The target was a RES family NAD+ phosphorylase from Paracoccaceae. Its binding site spanned parts of several strands, helices and loops, with a mixture of aromatic, polar and charged side chains.

Target sequence: MQNASLPSRSELVRFSGTVWRILFADQSNAPFEAARAPAGRFHHAGQFAIYTSLTAEGCGVAIKRYVTARDPARVILALDVRNASLLDVTHNNDASMVWQDVHESGQPSPTWAFSDQARAHNADGILYSSRSRPDLTHAVFFSADIFSGRINTCQPWPKATEPRLEE

The starting design was a helical minibinder of 84 residues: HDEVFDALVRAANGRSLRAVLREIYDELKGSSDAVDRSLAAALARFLDNRDADVYSEGEQVRQMLHGLTDAEEAALMEQVRRRQ

Backbone model:
């Protein structure tokens, strides 16, 4: 049964521009494959979602607490989006809340209310704020169709720097 | 790691991967086996990490799996297979 509460048209925005996706380097030749299983912030298990940030810095924010010395190399890819209809929830802290504990307990993630509504309204995705860096914006996309298919740039993450040689 | 990840998703059967990993942690945390204790410590660190910006559970778990030793990964796979 579809929820009765749908976003107003004033919450939908058109978006064209560059987005950044972080991937393990050995997965970087398939940047339009979705995260389907397991679940995520804006997808139930099995649903299509591609998570990006509107800046390369935002990609690093999304994963940096998991980095270990054994991590394989990652890259950040710049991708083009054309004329996507996005639900803009950048001013709603509930879309950016910590969701993992609720999902772990067996309850639906509260963040799914936004993505369920956006999908029911046929939006192409959601714009939302980073919780840890509210000045940065993330975007999730519900299909690959609004990407041009080009990879504009590919850069290593973390950024390559000179080693500190005084050691 | 792909093999363990896929098995973990199957064992979860629609539940959170964190929930399944917590069940495994709870079983292993009292073990006298050195590899089990080492794996339990890695799982505890993972489960305590509730990053506010996490996109998806899959990326978080894959990242944790890359940090395991070969022995820890084998022990995890054994526990996961018992749950299928």
């Amino acid at each position: 049964m579809q929820n009765a509460s749908l976003p107003s048209r004033s919450e939908l925005v058109r978006f064209s521009g560059t987005v950044w996706r972080i991937l393990f380097a050995d997965q970087s030749n398939a940047p339009f494959e979705a995260a389907r299983a397991p679940a995520g912030r804006f997808h139930h298990a099995g649903q299509f979602a591609i998570y990006t940030s509107l800046t390369a810095e935002g990609c690093g924010v999304a994963i940096k607490r998991y980095v270990t010395a054994r991590d394989p190399a990652r890259v950040i890819l710049a991708l083009d989006v054309r004329n996507a209809s996005l639900l803009d929830v950048t001013h709603n802290n509930d879309a950016s809340m910590v969701w993992q504990d609720v999902h772990e307990s067996g309850q639906p993630s509260p963040t799914w209310a936004f993505s369920d509504q956006a999908r029911a309204h046929n939006a192409d995705g959601i714009l939302y704020s980073s919780r840890s860096r509210p000045d940065l914006t993330h975007a999730v996309f519900f299909s690959a169709d609004i990407f041009s298919g080009r990879i504009n740039t590919c850069q290593p993450w973390p950024k390559a720097t000179e080693p500190r040689l005084e050691e | 790691h792909d093999e363990v990840f896929d098995a973990l998703v199957r064992a979860a059967n629609g539940r959170s991967l964190r929930a399944v990993l917590r069940e495994i942690y709870d079983e292993l945390k009292g073990s006298s086996d050195a590899v089990d204790r080492s794996l339990a410590a890695a799982l505890a660190r993972f489960l305590d990490n509730r990053d506010a910006d996490v996109y998806s559970e899959g990326e978080q778990v894959r990242q944790m799996l890359h940090g395991l030793t070969d022995a820890e990964e084998a022990a995890l796979m054994e526990q996961v297979r018992r749950r299928q």

All structures and binding outcomes described here came from computation, and none was measured experimentally. Each round applied changes to the best design so far and was judged against it.

Round 1 combined A52G and G67S. Binder Ala52, in a loop, hydrogen-bonded through its backbone to target Arg41, while Gly67, in helix 4, grazed target Thr68 and Arg70. Predicted affinity was essentially unchanged, and the starting design was retained. Both new residues made only light contact. Binder Val54 took over the bond to Arg41, and binder Leu68 lost one to Arg70.

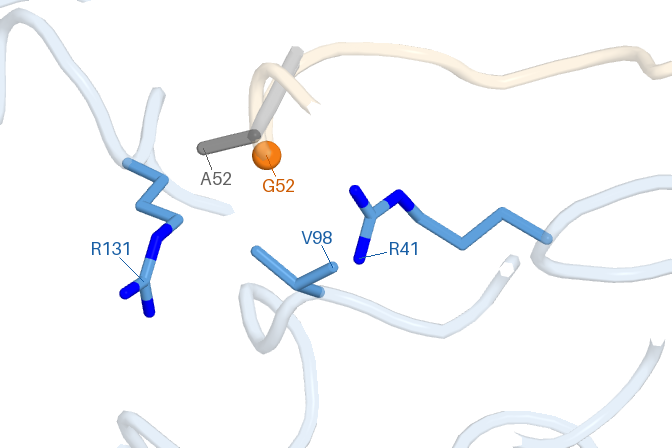
A52G is shown near target Arg41, Val98 and Arg131, with the old side chain in gray, the new in orange and target residues in blue. Throughout, dashed lines are the polar contacts of just the one model drawn; the discussion ignores those that don't recur across predictions.

Round 2 made E57H and Q60N in helix 4. Binder Glu57 lay against target Pro38 and shared a backbone hydrogen bond with Ala39; binder Gln60 hydrogen-bonded to target Tyr66 and Gln100. The variant ranked lower and was dropped. It could not be placed reliably on the target, so no contacts could explain the loss.

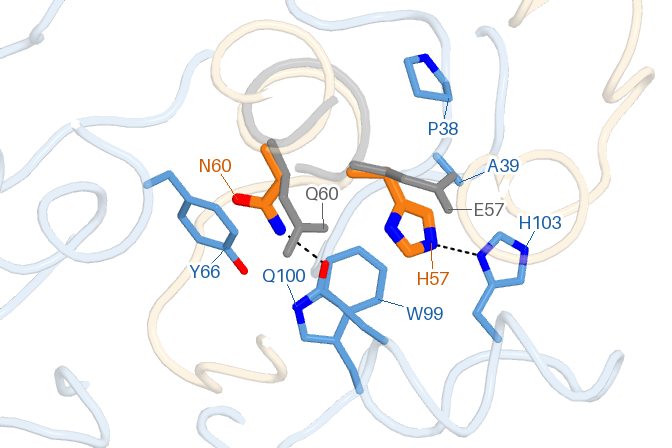
E57H and Q60N are shown with target Pro38, Ala39, Tyr66 and Gln100.

Round 3 introduced two acidic loop residues, N49E and A52D. Binder Asn49 touched target Tyr66 and hydrogen-bonded to the Arg65 backbone, and binder Ala52 had its bond to target Arg41. The ranking hardly moved, and neither change was kept. Glu49 formed a salt bridge with Arg65, but both original hydrogen bonds disappeared, which may have cancelled any benefit.

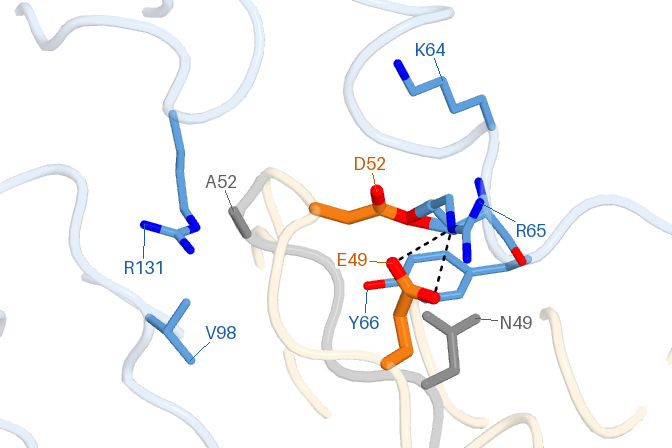
N49E and A52D are shown with target Arg65, Tyr66 and Arg131.

Round 4 tested Q63L and H66R in helix 4. Binder Gln63 brushed target Ile63, Tyr66 and Arg74, and binder His66 rested on target Phe24 and Pro72. Predicted affinity fell sharply, and the pair was rejected. No dependable model of the complex emerged, leaving the cause unresolved.

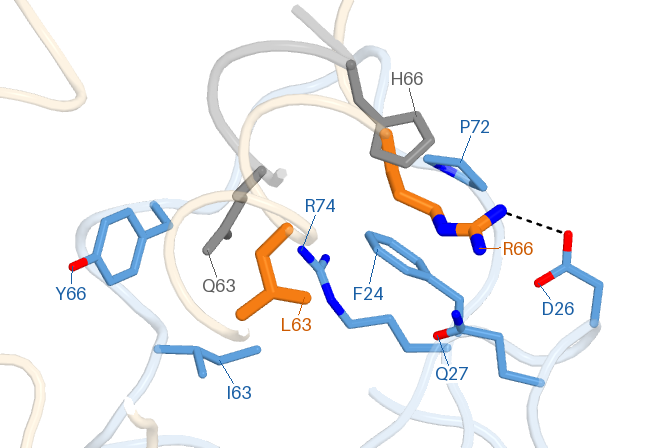
Q63L and H66R are shown with target Phe24, Ile63, Tyr66, Pro72 and Arg74.

Round 5 paired A52G with R62D. Binder Ala52 still bonded to target Arg41, whereas Arg62, in helix 4, had no consistent target contact. The pair was predicted to stabilize the complex and was carried forward. Gly52 had no steady partner, but Asp62 hydrogen-bonded to target Gln27 and formed a salt bridge with target Arg36, which also paired with binder Asp2 and Asp6. Reversing the charge near that arginine plausibly helped, especially as A52G had belonged to a neutral pair, although R62D was not tested alone.

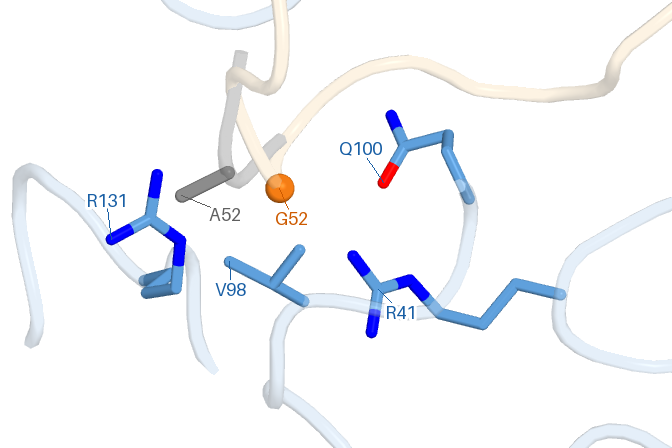
A52G is shown with target Arg41, Val98, Gln100 and Arg131.

Round 6 made F5Q and H66Y. Binder Phe5, in helix 1, leaned on target Arg36, and binder His66 on target Phe24 and Pro72. The design ranked far lower and was discarded. Both replacements preserved those contacts, and the new tyrosine added a hydrogen bond to target Asp26. However, binder Arg18, Phe46 and Gln63 lost interactions with target Asp101, Tyr66 and Arg74, respectively, suggesting that the wider interface had shifted.

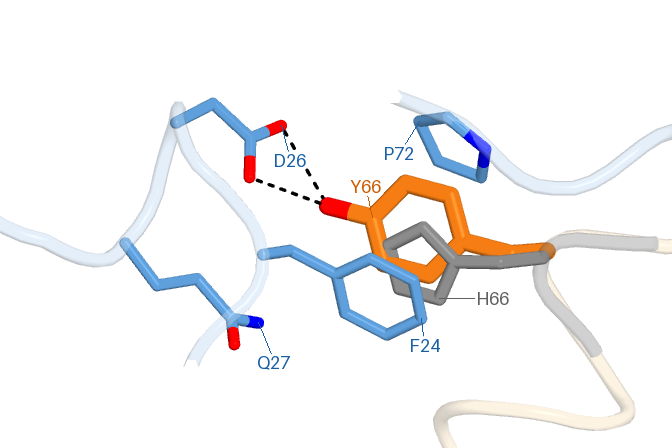
H66Y is shown with target Phe24, Asp26, Gln27 and Pro72.

Round 7 combined G67S and T69D, at the end of helix 4 and in the following loop. Binder Gly67 skimmed target Thr68, Arg70 and Asp71, and binder Thr69 lay against Arg70. Predicted affinity rose, and both changes were adopted. Ser67 settled against Thr68 and made a backbone hydrogen bond to Arg70, while Asp69 formed a salt bridge with the same arginine. This charge pairing may have secured the helix end, where serine had made only light contact in round 1.

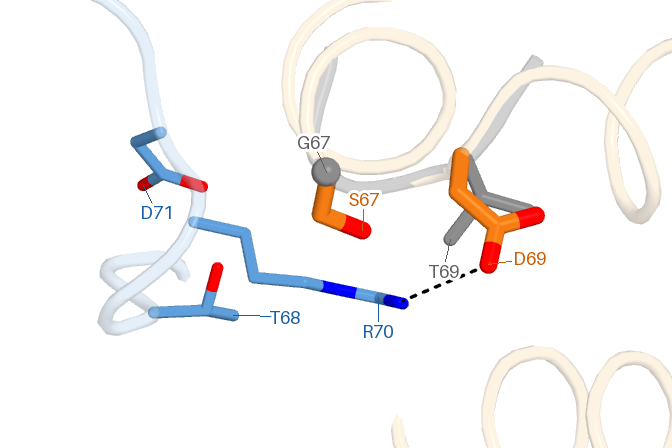
G67S and T69D are shown with target Thr68, Arg70 and Asp71.

Round 8 tested N49V and G58E. Binder Asn49 contacted target Arg65 and Tyr66 and hydrogen-bonded to the former's backbone; Gly58, in helix 4, lightly touched target Pro38 and Ala39. These changes were predicted to impair binding and were left out. Glu58 gained a salt bridge and a hydrogen bond with target Arg36, but Val49 could not reproduce the amide's bond, and binder Asp51 lost backbone bonds to target Tyr66 and Gln100. A loosened loop may have outweighed the gain.

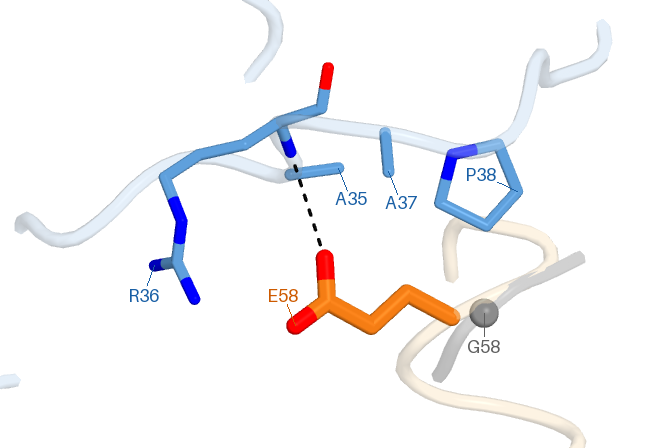
G58E is shown with target Ala35, Arg36, Ala37 and Pro38.

Round 9 joined V54T to H66Y. The binder's loop residue Val54 sat among target Tyr51, Thr52, Ser53 and His138, and binder His66 against target Phe24 and Pro72. Predicted affinity fell steeply, so neither was kept. Thr54 moved to target Tyr66 in an altered pose, and the new tyrosine again reached target Asp26. Binder Arg18 and Phe46 lost the same contacts as in round 6, casting suspicion on the shared H66Y.

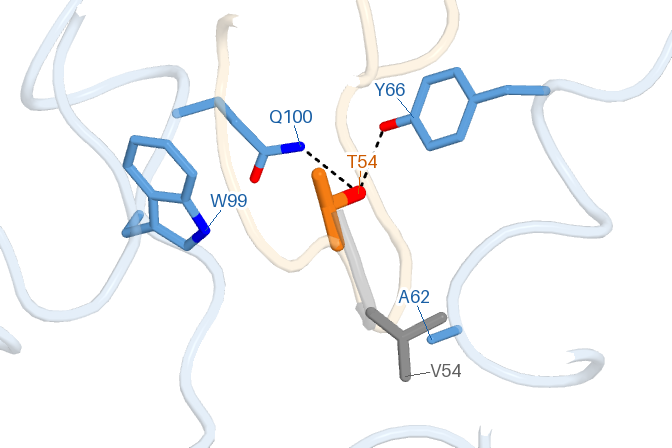
V54T is shown with target Ala62, Tyr66, Trp99 and Gln100, with the old binder laid onto the new pose.

Round 10 made S16A and L65I. Binder Ser16, in a loop, contacted target His103, while Leu65, in helix 4, had no regular partner on the target. The variant ranked far lower and was set aside. Ala16 still met His103 and Ile65 remained unengaged, but binder Arg18 and Arg22 lost interactions with target Asp101 and Glu104. The local contacts did not explain so large an effect.

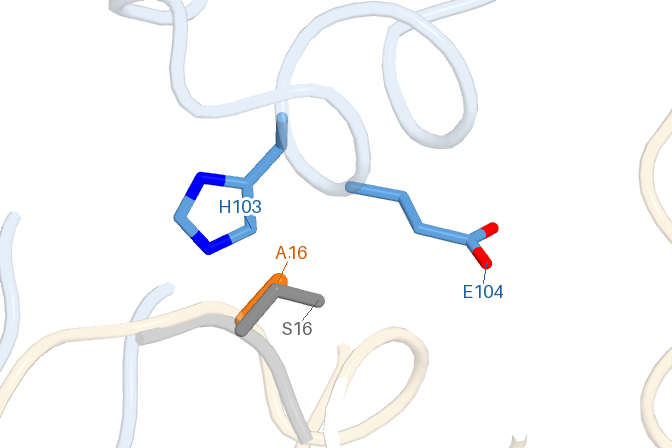
S16A is shown with target His103 and Glu104.

Round 11 changed two neighbours with E57W and G58S. Binder Glu57 touched target Pro38 and Trp99 and bonded to the Ala39 backbone, while binder Gly58 grazed Pro38 and Ala39. The pair was predicted to destabilize the complex severely and was rejected. No trustworthy pose was obtained, so crowding of this target loop by the larger side chains remained a conjecture.

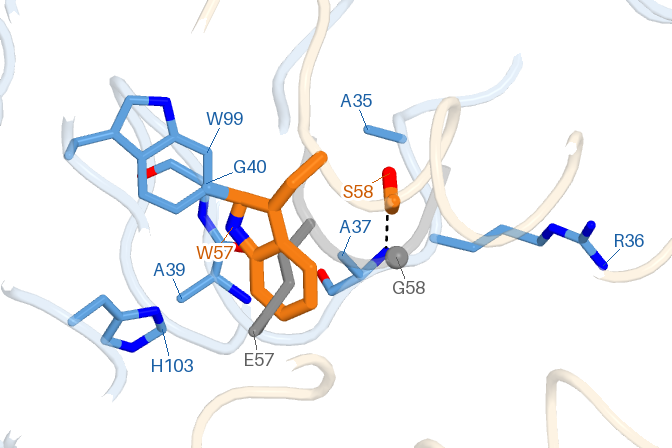
E57W and G58S are shown with target Arg36, Ala39, Trp99 and His103.

Round 12 tried G58F and H66K, replacing the binder glycine beside target Pro38 and Ala39 and the histidine on target Phe24 and Pro72. The result ranked far below the best design so far and was dropped. Its placement was uncertain; added bulk at position 58, loss of the ring at 66, or both could have been responsible.

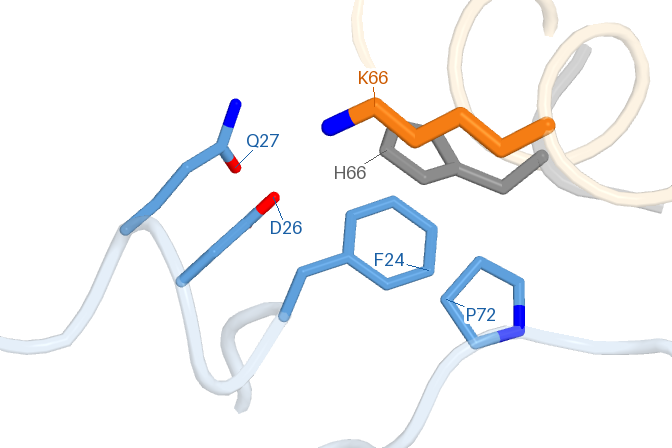
H66K is shown with target Phe24, Asp26, Gln27 and Pro72.

Round 13 combined V54T and Y55L in the loop. Binder Val54 contacted target Tyr51, Thr52, Ser53 and His138; binder Tyr55 touched target Ile63 and hydrogen-bonded to the Ile22 backbone. Together the changes were predicted to improve binding, and both were carried forward. Thr54 nestled among target Thr52, Ser53, Ala62 and His138, Leu55 met target Tyr66, and binder Ser56 picked up target Tyr51. Threonine, shaped like valine but bearing a hydroxyl, may have suited these partly polar surroundings, with leucine covering the aromatic ring. Given round 9, its fit probably depended on the accompanying change.

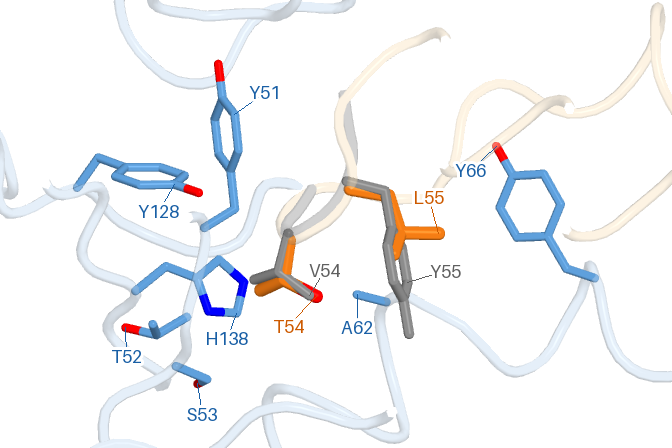
V54T and Y55L are shown with target Tyr51, Thr52, Ser53, Ala62, Tyr66 and His138.

Round 14 made G52A and H66R. Binder Gly52 now shared a backbone hydrogen bond with target Ala62, and binder His66 remained on target Phe24 and Pro72. A large fall in predicted affinity followed, and the pair was discarded. Arg66 kept the histidine's contacts and added a salt bridge to target Asp26. Ala52, however, lost the backbone bond, and binder Asn49 and Asp51 lost bonds to target Arg65 and Tyr66. The loop may have come to rely on glycine's flexibility, although H66R had also featured in an earlier large loss.

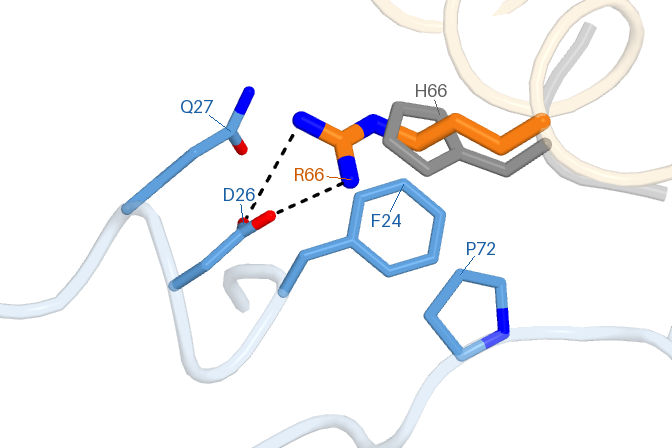
H66R is shown with target Phe24, Asp26, Gln27 and Pro72.

Round 15 tested A19Y and Q60L. Binder Ala19, in helix 2, just reached target Glu104, and binder Gln60 lay against target Tyr66. The changes were predicted to impair binding greatly and were not kept. Both new residues had the same partners as before, yet binder Leu55, Ser56 and Asp62 lost interactions with target Tyr66, Tyr51 and Gln27. Their nearness in sequence to position 60 suggested that replacing the glutamine had disturbed this stretch.

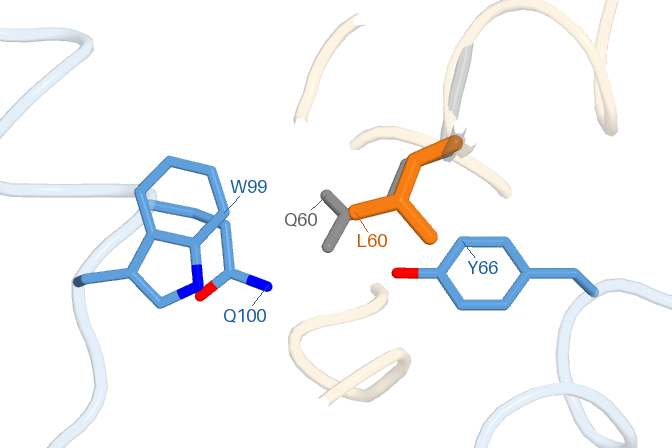
Q60L is shown with target Tyr66, Trp99 and Gln100.

Round 16 paired F5Y with A19F. Binder Phe5 and Ala19 made only glancing contact with target Ala37 and Glu104, respectively. Predicted affinity held about level, and the best design so far stood. Tyr5 added a hydrogen bond to the Ala37 backbone, while Phe19 stayed peripheral. The apparent tolerance of a ring at position 19 pointed further toward Q60L as the difficulty in round 15.

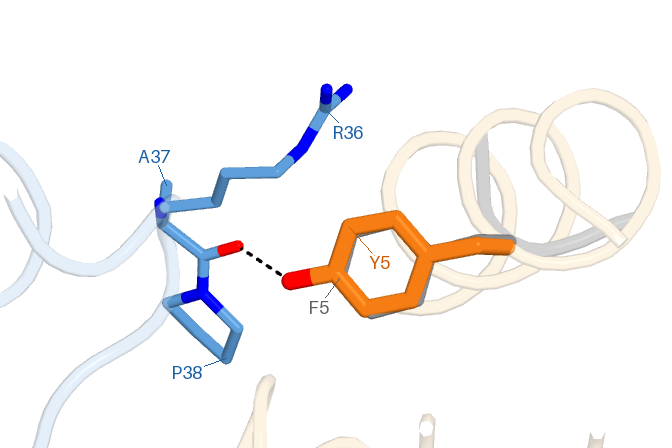
F5Y is shown with target Arg36, Ala37 and Pro38.

The best design overall came from round 13 and carried A52G, V54T, Y55L, R62D, G67S and T69D. It ranked far higher than the start, and its interface was modelled with confidence.

Final sequence: HDEVFDALVRAANGRSLRAVLREIYDELKGSSDAVDRSLAAALARFLDNRDGDTLSEGEQVDQMLHSLDDAEEAALMEQVRRRQ

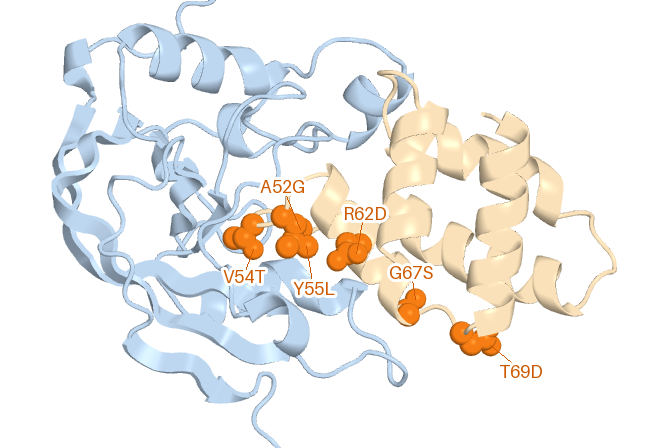
The whole final complex is shown with the target in pale blue, the binder in pale orange and the side chains that differ from the start as orange spheres.

The predictions favored a closely fitted binder loop at the heart of the interface: Asn49 bonding to the backbone of target Arg65, Gly52 to that of target Ala62, a small polar Thr54 beside target Ser53 and His138, and hydrophobic Leu55 on target Tyr66. They also favored complementary charges. Binder Asp48, Asp51, Asp53, Glu59 and Asp69 met target Arg65, Arg131, Arg41, Arg21 and Arg70, respectively, while binder Arg18, Arg22 and Arg50 faced the acidic patch of target Glu104 and Asp101. Along helix 4, the preferred design placed Glu57 against target Pro38 and Trp99, Gln60 and Gln63 against target Tyr66, Asp62 by target Gln27, His66 on target Phe24 and Pro72, and Ser67 by target Thr68.

The predictions disfavored every variant that replaced binder His66 with tyrosine, arginine or lysine, enlarged Gly58, or substituted Glu57 or Gln60, as well as S16A with L65I. Because changes came in pairs, preferences at single positions remained inferences. Overall, the predictions favored preserving the loop's hydrogen bonds and the seating of helix 4 over adding a new salt bridge or hydrogen bond at their expense.